The binder, an antibody Fv, covered a largely acidic surface of a MazG-like nucleotide pyrophosphohydrolase family protein. The site comprised a helical face with exposed hydrophobic side chains among its glutamates, the loop leaving one of those helices, and the target's C-terminal tail.

Target sequence: MAVRPTEKWRHDADVLWRRPEPLLELIDEAFGAFEGEVAGLGEDPDDEKVFDVIRRVVVELNVLDQEHGAAFDEVDRADLCAYIEEVLTEHGIDLPALAERRGIKPSEITDEWREW

Starting Fv: VH: EVQLQQSGAELVKPGASVKLSCKASGYTLSIYQTYWVKQRPGQGPEWIGEINTKRDRIKFNEKFKSKATLTVDKSSSTAYIQLSSLTSEDSAVYYCSSLVYDEETGDPLRYWGQGTTLTVSS VL: DVVMTQTPKFLLVSAGDRVTITCKASQSVFRAVAWYQQKPGQSPKLLIYYASKRYTGVPDRFTGSGYGTDFTFTISAVQAEDLAVYFCQQKLNQTKTFGGGTKLEIK

A model of the two together, with the target as the first chain:
Amino acid sequence: MAVRPTEKWRHDADVLWRRPEPLLELIDEAFGAFEGEVAGLGEDPDDEKVFDVIRRVVVELNVLDQEHGAAFDEVDRADLCAYIEEVLTEHGIDLPALAERRGIKPSEITDEWREW
Amino acid sequence: EVQLQQSGAELVKPGASVKLSCKASGYTLSIYQTYWVKQRPGQGPEWIGEINTKRDRIKFNEKFKSKATLTVDKSSSTAYIQLSSLTSEDSAVYYCSSLVYDEETGDPLRYWGQGTTLTVSS
Amino acid sequence: DVVMTQTPKFLLVSAGDRVTITCKASQSVFRAVAWYQQKPGQSPKLLIYYASKRYTGVPDRFTGSGYGTDFTFTISAVQAEDLAVYFCQQKLNQTKTFGGGTKLEIK
């Protein structure tokens, strides 16, 4: 089971000063919604439905980043993107195939909507 | 105490440009994002755009993209909005607002300037 | 562009009354809604962000809720100092649209 980046961040003293608990709680709420939506996709979901779920969590993270004055750095971005990919893969989504059908790299599944 | 101090009222002629300032006062706080709002009498505010110095990024409401230019002078902690090709429609109060991270509470702190009244009169 | 339809436009209430203001977005803005208070002659003040989070120092009588297109702002027991115009704002897209406002007056 994938571990949320917020769990890692809460235990990292070098980062705690920059990521206050109110922000972490809101990120956890966004990921909870995302996890529920991924679990609800069922077997063999349409690509469009998968990308809609990705879009929703990315856009919510856009808002949280903006509200906290550009909170996410490059390491945070990598952690967040990796987690999104892990959740999808754990629920049977073939990310390489999904990305190929869209004409993108698997590492780019968030890029269209991501502002962080 | 952190305060955003905006420049004084302006009376300008149509066709001119004007540059309004918003100066942050206070120590040890980092201003990461400043945005500007236009408000005509008896109307709701309109968001003009923002400048984010952490990401070196400027975003605009499309309505204002050709009207406004946003800059920041980091050494003086002063944000600026320049409004060009002024018309009577640009007469309004202009507010700046900055989101600042408070390291002690962990909450974002949003500060507002007092507003600058711009009057464009022929 | 996202339109924010705010209702009602005007409220006249007594101190202690419960006030409810709604905003309806023309398309989903998820939780990207803020609520502001603007007293006469003053700049707007942020009360609620991310649909339901109270900004620092905001009394707990002010609450917000909603997701998607339907958002509610509530003052549980209105006080005389709450006389103001209240605005919602969507913060999802670049227009950052404000609602039309609700003028609250106290008898």
């Amino acid at each position: 089971m994938a571990v949320r980046p917020t769990e890692k961040w809460r235990h990292d003293a070098d980062v705690l000063w920059r990521r206050p608990e109110p922000l972490l709680e809101l990120i956890d709420e966004a990921f909870g919604a995302f996890e529920g939506e991924v679990a609800g996709l069922g077997e063999d979901p349409d690509d469009e439905k998968v990308f809609d779920v990705i879009r929703r969590v990315v856009v919510e993270l856009n808002v949280l980043d903006q509200e906290h004055g550009a909170a996410f750095d490059e390491v945070d971005r990598a952690d967040l993107c990796a987690y999104i990919e892990e959740v999808l893969t754990e629920h049977g989504i073939d990310l390489p195939a999904l990305a190929e059908r869209r004409g993108i790299k698997p590492s780019e599944i968030t890029d269209e909507w991501r502002e962080w | 105490e952190v305060q955003l101090q905006q420049s004084g009222a302006e009376l300008v002629k149509p066709g001119a440009s004007v540059k309004l300032s918003c100066k942050a006062s206070g120590y040890t706080l980092s201003i990461y994002q400043t945005y500007w709002v236009k408000q005509r009498p008896g109307q709701g505010p309109e968001w003009i755009g923002e400048i984010n110095t952490k990401r070196d990024r400027i975003k605009f409401n499309e309505k204002f993209k050709s009207k406004a230019t946003l800059t920041v002078d980091k050494s003086s902690s002063t944000a600026y909005i320049q409004l060009s090709s002024l018309t009577s429609e640009d007469s309004a109060v202009y507010y700046c607002s900055s989101l600042v991270y408070d390291e002690e509470t962990g909450d974002p702190l949003r500060y507002w300037g007092q507003g600058t009244t711009l009057t464009v009169s022929s | 562009d996202v339109v924010m339809t705010q209702t009602p436009k005007f409220l006249l209430v007594s101190a202690g009354d419960r006030v409810t203001i709604t905003c309806k977005a023309s398309q989903s803005v998820f939780r990207a809604v803020a609520w502001y208070q603007q007293k006469p002659g003053q700049s707007p003040k942020l009360l609620i962000y991310y649909a339901s989070k109270r900004y620092t120092g905001v009394p707990d009588r002010f609450t917000g809720s909603g997701y998607g297109t339907d958002f509610t702002f509530t003052i549980s027991a209105v006080q005389a100092e709450d006389l103001a115009v209240y605005f919602c704002q969507q913060k999802l897209n670049q227009t950052k649209t404000f609602g039309g406002g609700t003028k609250l007056e106290i008898k």

Binder residues carry H: or L: for the heavy or light chain and are numbered sequentially along each, rather than by an antibody scheme; target residues have no prefix. All structures were computed, and each change in binding reflects how a prediction model rated that variant's interface, not a measurement.

At the start, the light chain lay across L26 and the helix running from R56 to E67. The heavy chain covered the loop from H68 to F72 and reached E115 and W116 in the tail. Each round altered the incumbent, the best design up to that point, and was judged against it.

## Round 1: L:F30→L

With L:F30→L in CDR-L1, predicted affinity rose. The phenylalanine had rested against R56, V59 and E60, whereas the leucine touched only E60. Reduced contact does not explain a gain, although a smaller side chain may have sat more easily against the helix. This variant became the incumbent.

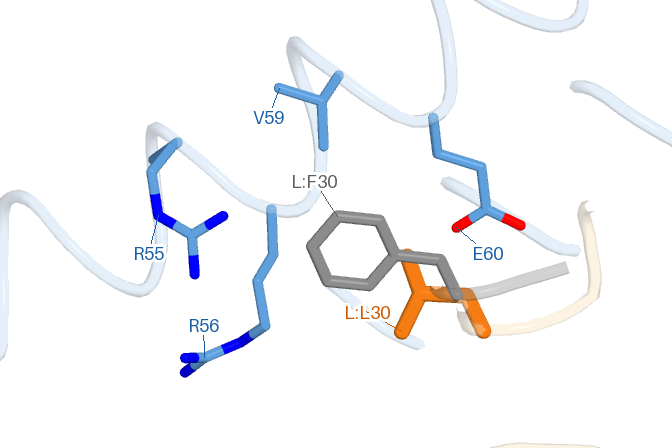
L:F30→L beside R55, R56, V59 and E60, with the old side chain in gray, the new one in orange and target residues in blue. Each close-up shows one of several predicted models, with close polar atoms joined by dashes; a bond that most other predictions lack is treated as absent in the text.

## Round 2: L:Y50→D

The CDR-L2 substitution L:Y50→D was predicted to impair binding severely. The tyrosine had packed against L26, V63 and L64 and hydrogen-bonded to E60. Aspartate kept only the L26 contact, and the heavy chain lost contacts with G69 and E115. The likely cost was leaving a hydrophobic patch uncovered while placing a negative charge near glutamates. The incumbent stayed.

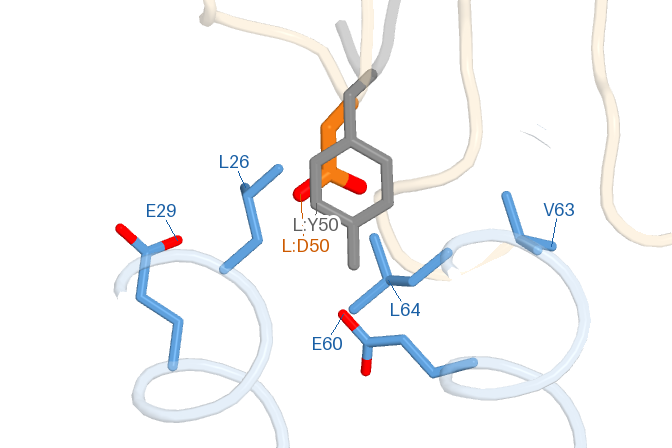
L:Y50→D with target residues L26, E29, E60, V63 and L64.

## Round 3: L:R31→K

Predicted binding was essentially unchanged by L:R31→K in CDR-L1. In the incumbent, the arginine formed salt bridges with E29 and E60; lysine bridged only to E29. Retaining a positive charge beside this acidic pair appeared to be enough, but it offered no advantage and was not carried forward.

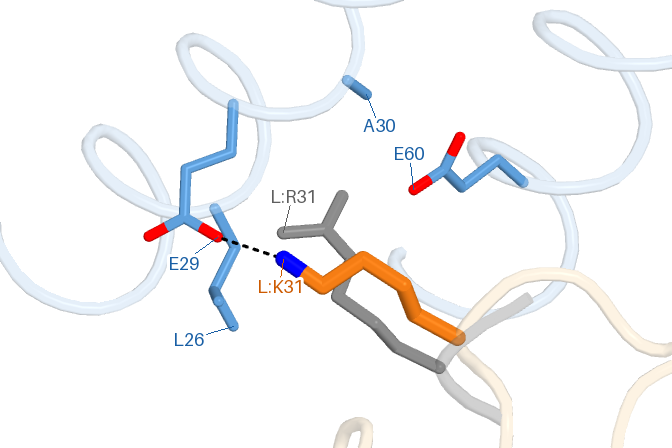
L:R31→K near L26, E29, A30 and E60.

## Round 4: H:Y32→W

H:Y32→W, in CDR-H1, was computed to be about neutral. Tryptophan lay against G69 just as tyrosine had. Glycine leaves the backbone exposed to a flat ring, and either aromatic seemed able to cover it. Tyrosine was retained.

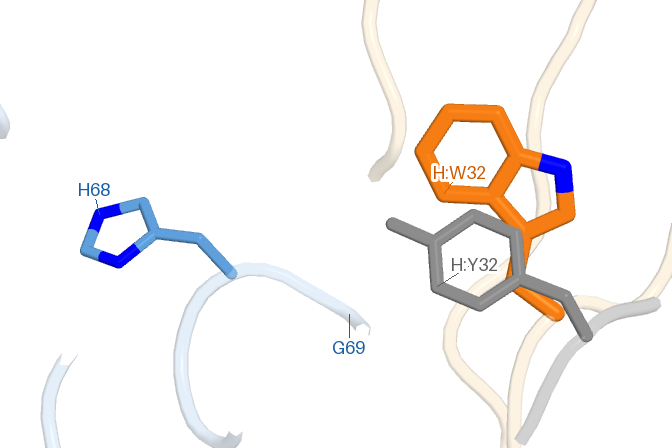
H:Y32→W beside H68 and G69, with the old binder laid onto the new pose.

## Round 5: L:R31→K and L:K91→R

Combining L:R31→K with L:K91→R in CDR-L3 gave weaker predicted binding. L:K31 again paired only with E29. L:R91 preserved the lysine's salt bridge to E67 and added packing against it, while packing on V63, G69 and E115 was lost elsewhere. Since L:R31→K alone had been neutral, the bulkier arginine at L:91, or the combination, was the probable cause. Neither substitution was kept.

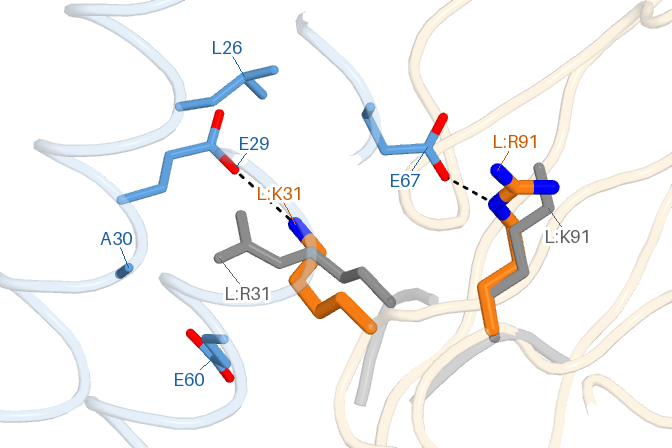
L:K91→R and L:R31→K with L26, E29, A30, E60 and E67.

## Round 6: H:K54→V and L:Y50→N

The variant carrying H:K54→V in CDR-H2 and L:Y50→N was predicted to bind more weakly. Valine still touched A70 but lacked the lysine's hydrogen bond to its backbone. Asparagine, like aspartate earlier, reached L26 while giving up E60, V63 and L64. That resemblance suggested that a short polar residue suited L:50 poorly even without a charge, though the effects of the substitutions could not be separated. Both were dropped.

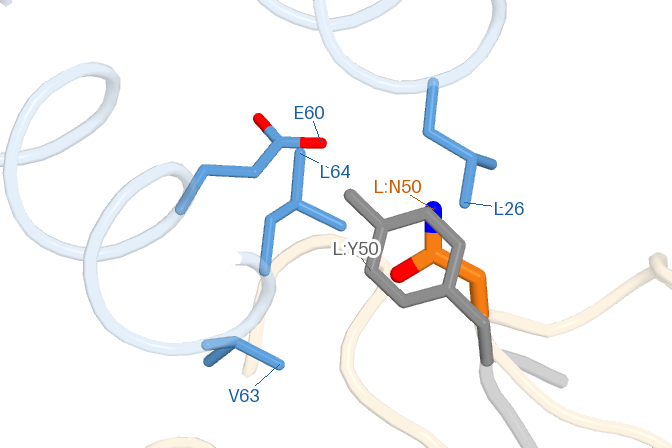
L:Y50→N with L26, E60, V63 and L64.

## Round 7: H:R57→I

Predicted affinity held roughly level with H:R57→I in CDR-H2. Isoleucine maintained the packing on E115 without the arginine's hydrogen bond to its backbone, and H:K54 also lost its bond to A70. Neither bond appeared essential. The incumbent was unchanged.

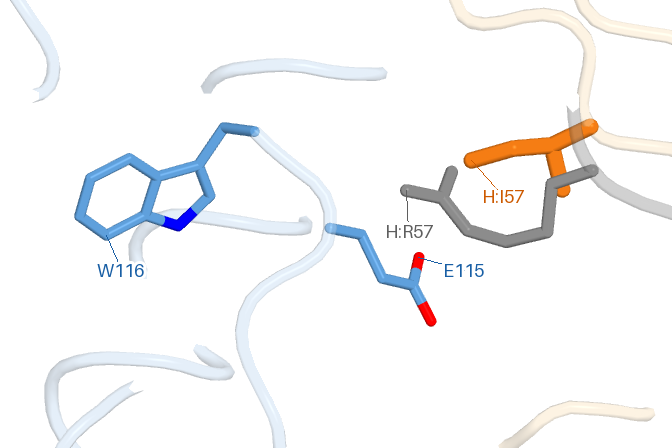
H:R57→I next to E115 and W116.

## Round 8: L:R31→M

L:R31→M was computed to be unfavorable. Methionine is long and flexible but uncharged, and it made no lasting contact with the target where arginine had paired with E29 and E60. Set beside the tolerated lysine, this pointed to charge rather than length as the useful property. Arginine remained.

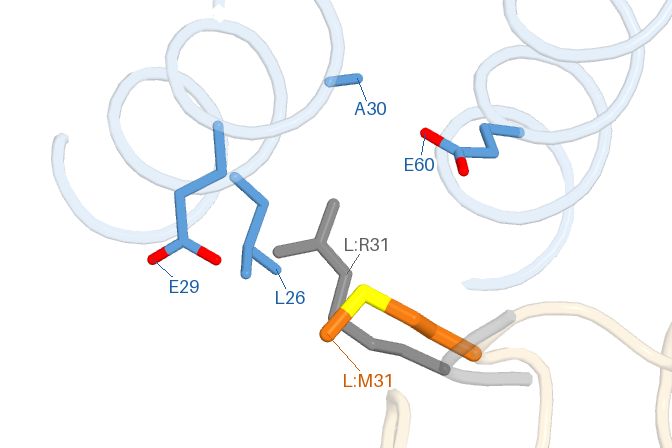
L:R31→M near L26, E29, A30 and E60.

## Round 9: L:Y50→L

After L:Y50→L, the Fv was predicted to bind about as tightly as the incumbent. Leucine packed against E60, V63 and L64, giving up L26 and the hydrogen bond to E60. The pose shifted, with H:D107 reaching P20 and CDR-H2 losing some of its hold on A70. Unlike aspartate and asparagine, leucine still covered V63 and L64, suggesting that hydrophobic cover mattered more than the tyrosine's hydroxyl. It was not adopted.

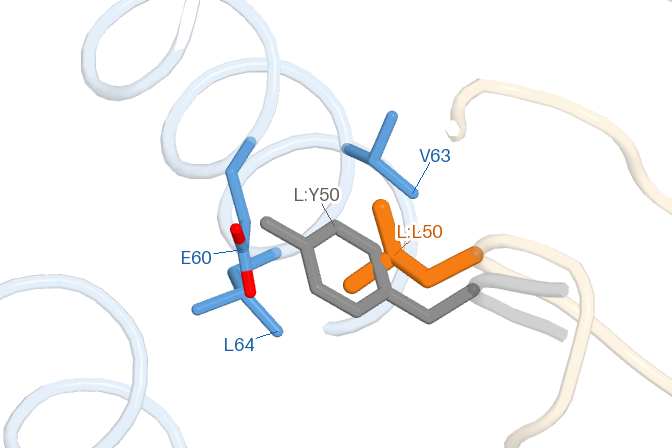
L:Y50→L against E60, V63 and L64, with the old binder laid onto the new pose.

## Round 10: L:R31→G

Predicted affinity fell with L:R31→G. Without a side chain, the position lost its salt bridges to E29 and E60 and had no stable target contact. The pose also moved, and heavy-chain packing on G69 and E115 disappeared. As with methionine, the missing charge was a plausible cause, and the substitution was discarded.

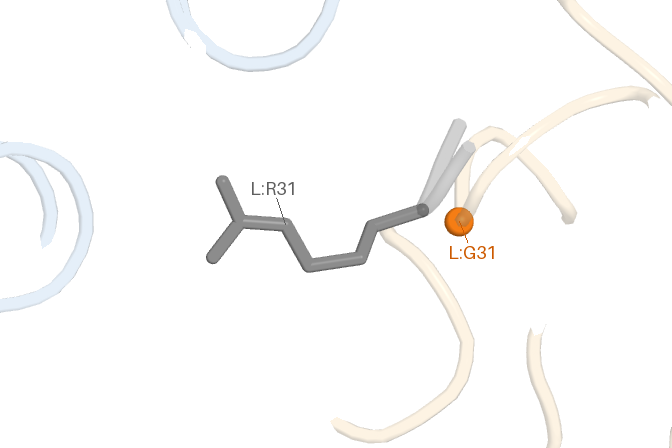
L:R31→G with the old binder laid onto the new pose and no target residue close enough to be drawn.

## Round 11: L:L92→F

L:L92→F, in CDR-L3, made predicted binding much weaker. Leucine had rested on V59. Phenylalanine kept that contact and extended to the target's R55, but L:A32 came away from V63. The contacts alone hardly account for so large a loss; the rigid ring may have kept the light chain from seating closely on the helix. Leucine stayed.

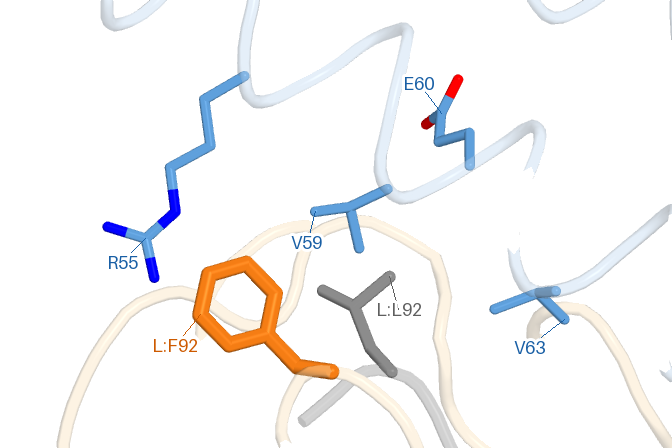
L:L92→F among target residues R55, V59, E60 and V63.

## Round 12: H:L99→Y

In CDR-H3, H:L99→Y had no clear effect on predicted affinity. Leucine had only grazed Q66 and G69, while tyrosine packed against E67, H68 and G69 and hydrogen-bonded to the E67 backbone. Those additions may have been offset by H:P108 leaving G69 and H:R55 losing its bond to the E115 backbone. The incumbent stood.

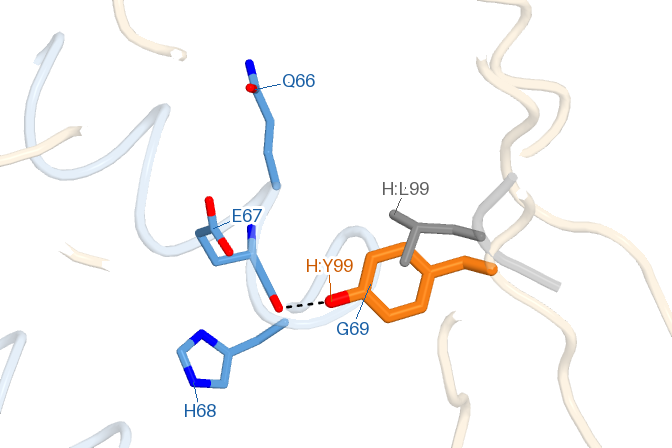
H:L99→Y with Q66, E67, H68 and G69.

## Round 13: H:P108→Y

H:P108→Y, also in CDR-H3, was predicted to improve binding. Proline had touched only G69, and tyrosine covered H68 as well. Alongside it, H:D107 gained packing on P20 and a hydrogen bond to H68, and H:L99 met E67, although L:L30 left E60 and H:R55 lost its bond to E115. The broad ring probably helped CDR-H3 settle over the target loop. This design became the incumbent.

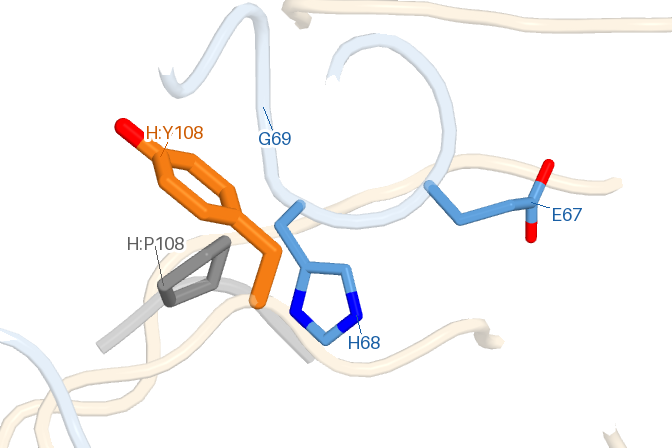
H:P108→Y beside E67, H68 and G69, with the old binder laid onto the new pose.

## Round 14: H:D107→N

The neighboring substitution H:D107→N was predicted to impair binding. Aspartate had packed against P20 and H68 and hydrogen-bonded to the histidine; asparagine merely brushed P20. Because the side chains are similar in size, the carboxylate may have been the better partner for this corner of the site, despite the acidity of the wider surface. Aspartate was kept.

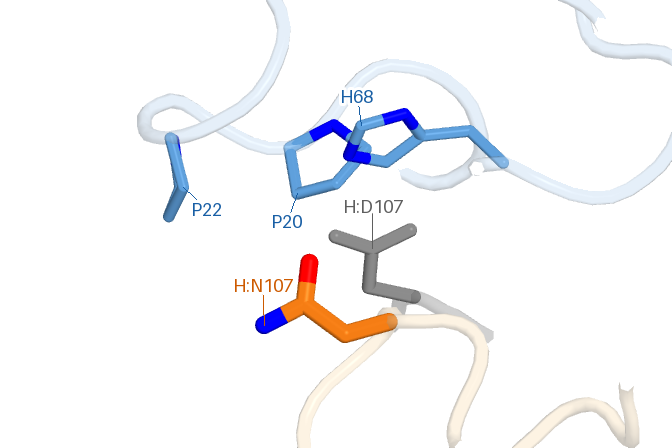
H:D107→N near P20, P22 and H68.

## Round 15: H:L99→I

H:L99→I left predicted binding much as it was. Isoleucine packed on E67 as leucine had. H:D107 lost its contacts with P20 and H68 at no evident cost, so those contacts alone were unlikely to explain the preference for aspartate. The substitution was not carried forward.

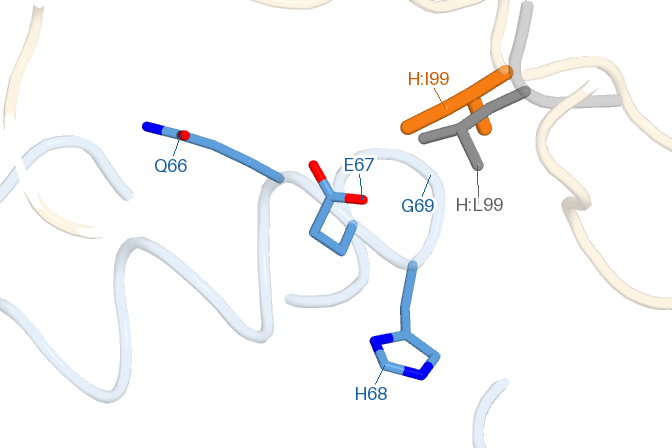
H:L99→I with Q66, E67, H68 and G69.

## Round 16: H:L99→P and H:G106→N

With H:L99→P and H:G106→N together in CDR-H3, the Fv was predicted to bind more tightly. Proline gave up the leucine's packing on E67 and only skimmed Q66 and E67, while asparagine packed against P20, which glycine had scarcely reached. H:Y32 gained hydrogen bonds to the backbone of Q66 and G69, and H:Y35 gained one to E67. H:R57 lost its bond to E115, and H:D107 lost its P20 contact and its bond to H68. A reshaped CDR-H3 may have let the tyrosines approach the target, but neither substitution was tested alone. Both were kept.

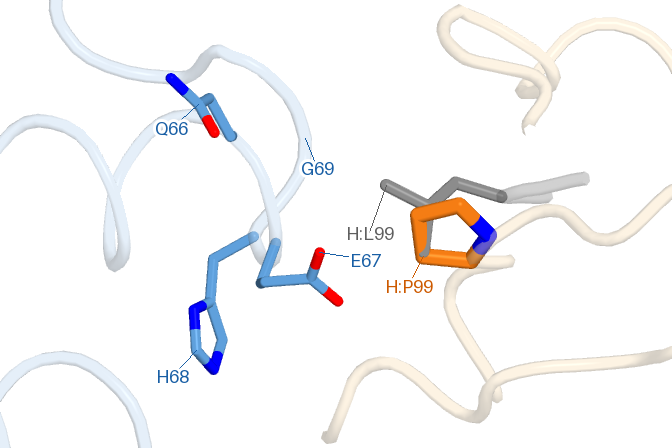
H:L99→P beside Q66, E67, H68 and G69.

## The best design and what the target favored

The round 16 design was the best overall, carrying L:F30→L, H:L99→P, H:G106→N and H:P108→Y. Its interface was modelled with confidence, and its predicted binding was far stronger than that of the starting Fv.

Final Fv: VH: EVQLQQSGAELVKPGASVKLSCKASGYTLSIYQTYWVKQRPGQGPEWIGEINTKRDRIKFNEKFKSKATLTVDKSSSTAYIQLSSLTSEDSAVYYCSSPVYDEETNDYLRYWGQGTTLTVSS VL: DVVMTQTPKFLLVSAGDRVTITCKASQSVLRAVAWYQQKPGQSPKLLIYYASKRYTGVPDRFTGSGYGTDFTFTISAVQAEDLAVYFCQQKLNQTKTFGGGTKLEIK

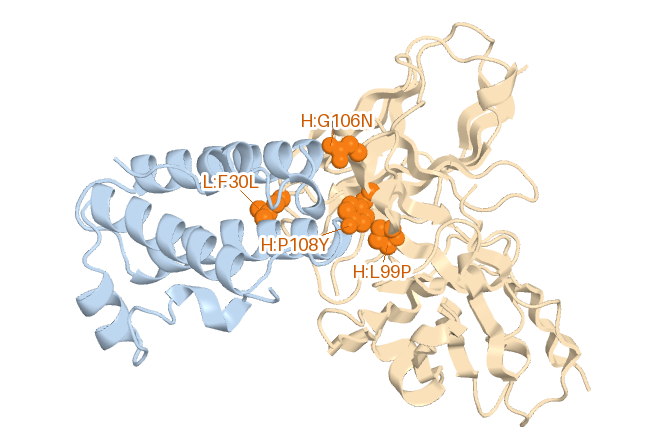
The whole final complex, with the target in pale blue, the binder in pale orange and side chains that differ from the start as orange spheres.

On the helical face, the predictions favored a sizeable hydrophobic side chain at L:50, tyrosine or leucine, over the patch around V63 and L64. They also favored a positive charge at L:31 beside E29 and E60, and leucine over phenylalanine at both L:30 and L:92. Lysine was the safer choice at L:91, opposite E67.

Over the H68 and G69 loop, they favored tyrosine at H:108 and accepted either aromatic tried at H:32. Near P20, aspartate was preferred to asparagine at H:107, and H:N106 was supported only as a pair with H:P99. Otherwise H:99 was permissive, as was H:57. The final model also had salt bridges from H:R55 to D65, H:K59 to E115 and H:R110 to E67, but these positions were never varied.

The predictions argued against short polar residues at L:50, especially aspartate, against neutral residues at L:31, and against a bulky ring at L:92. Extra contacts were an unreliable guide to predicted affinity, which seemed to depend more on matching size and charge to each patch.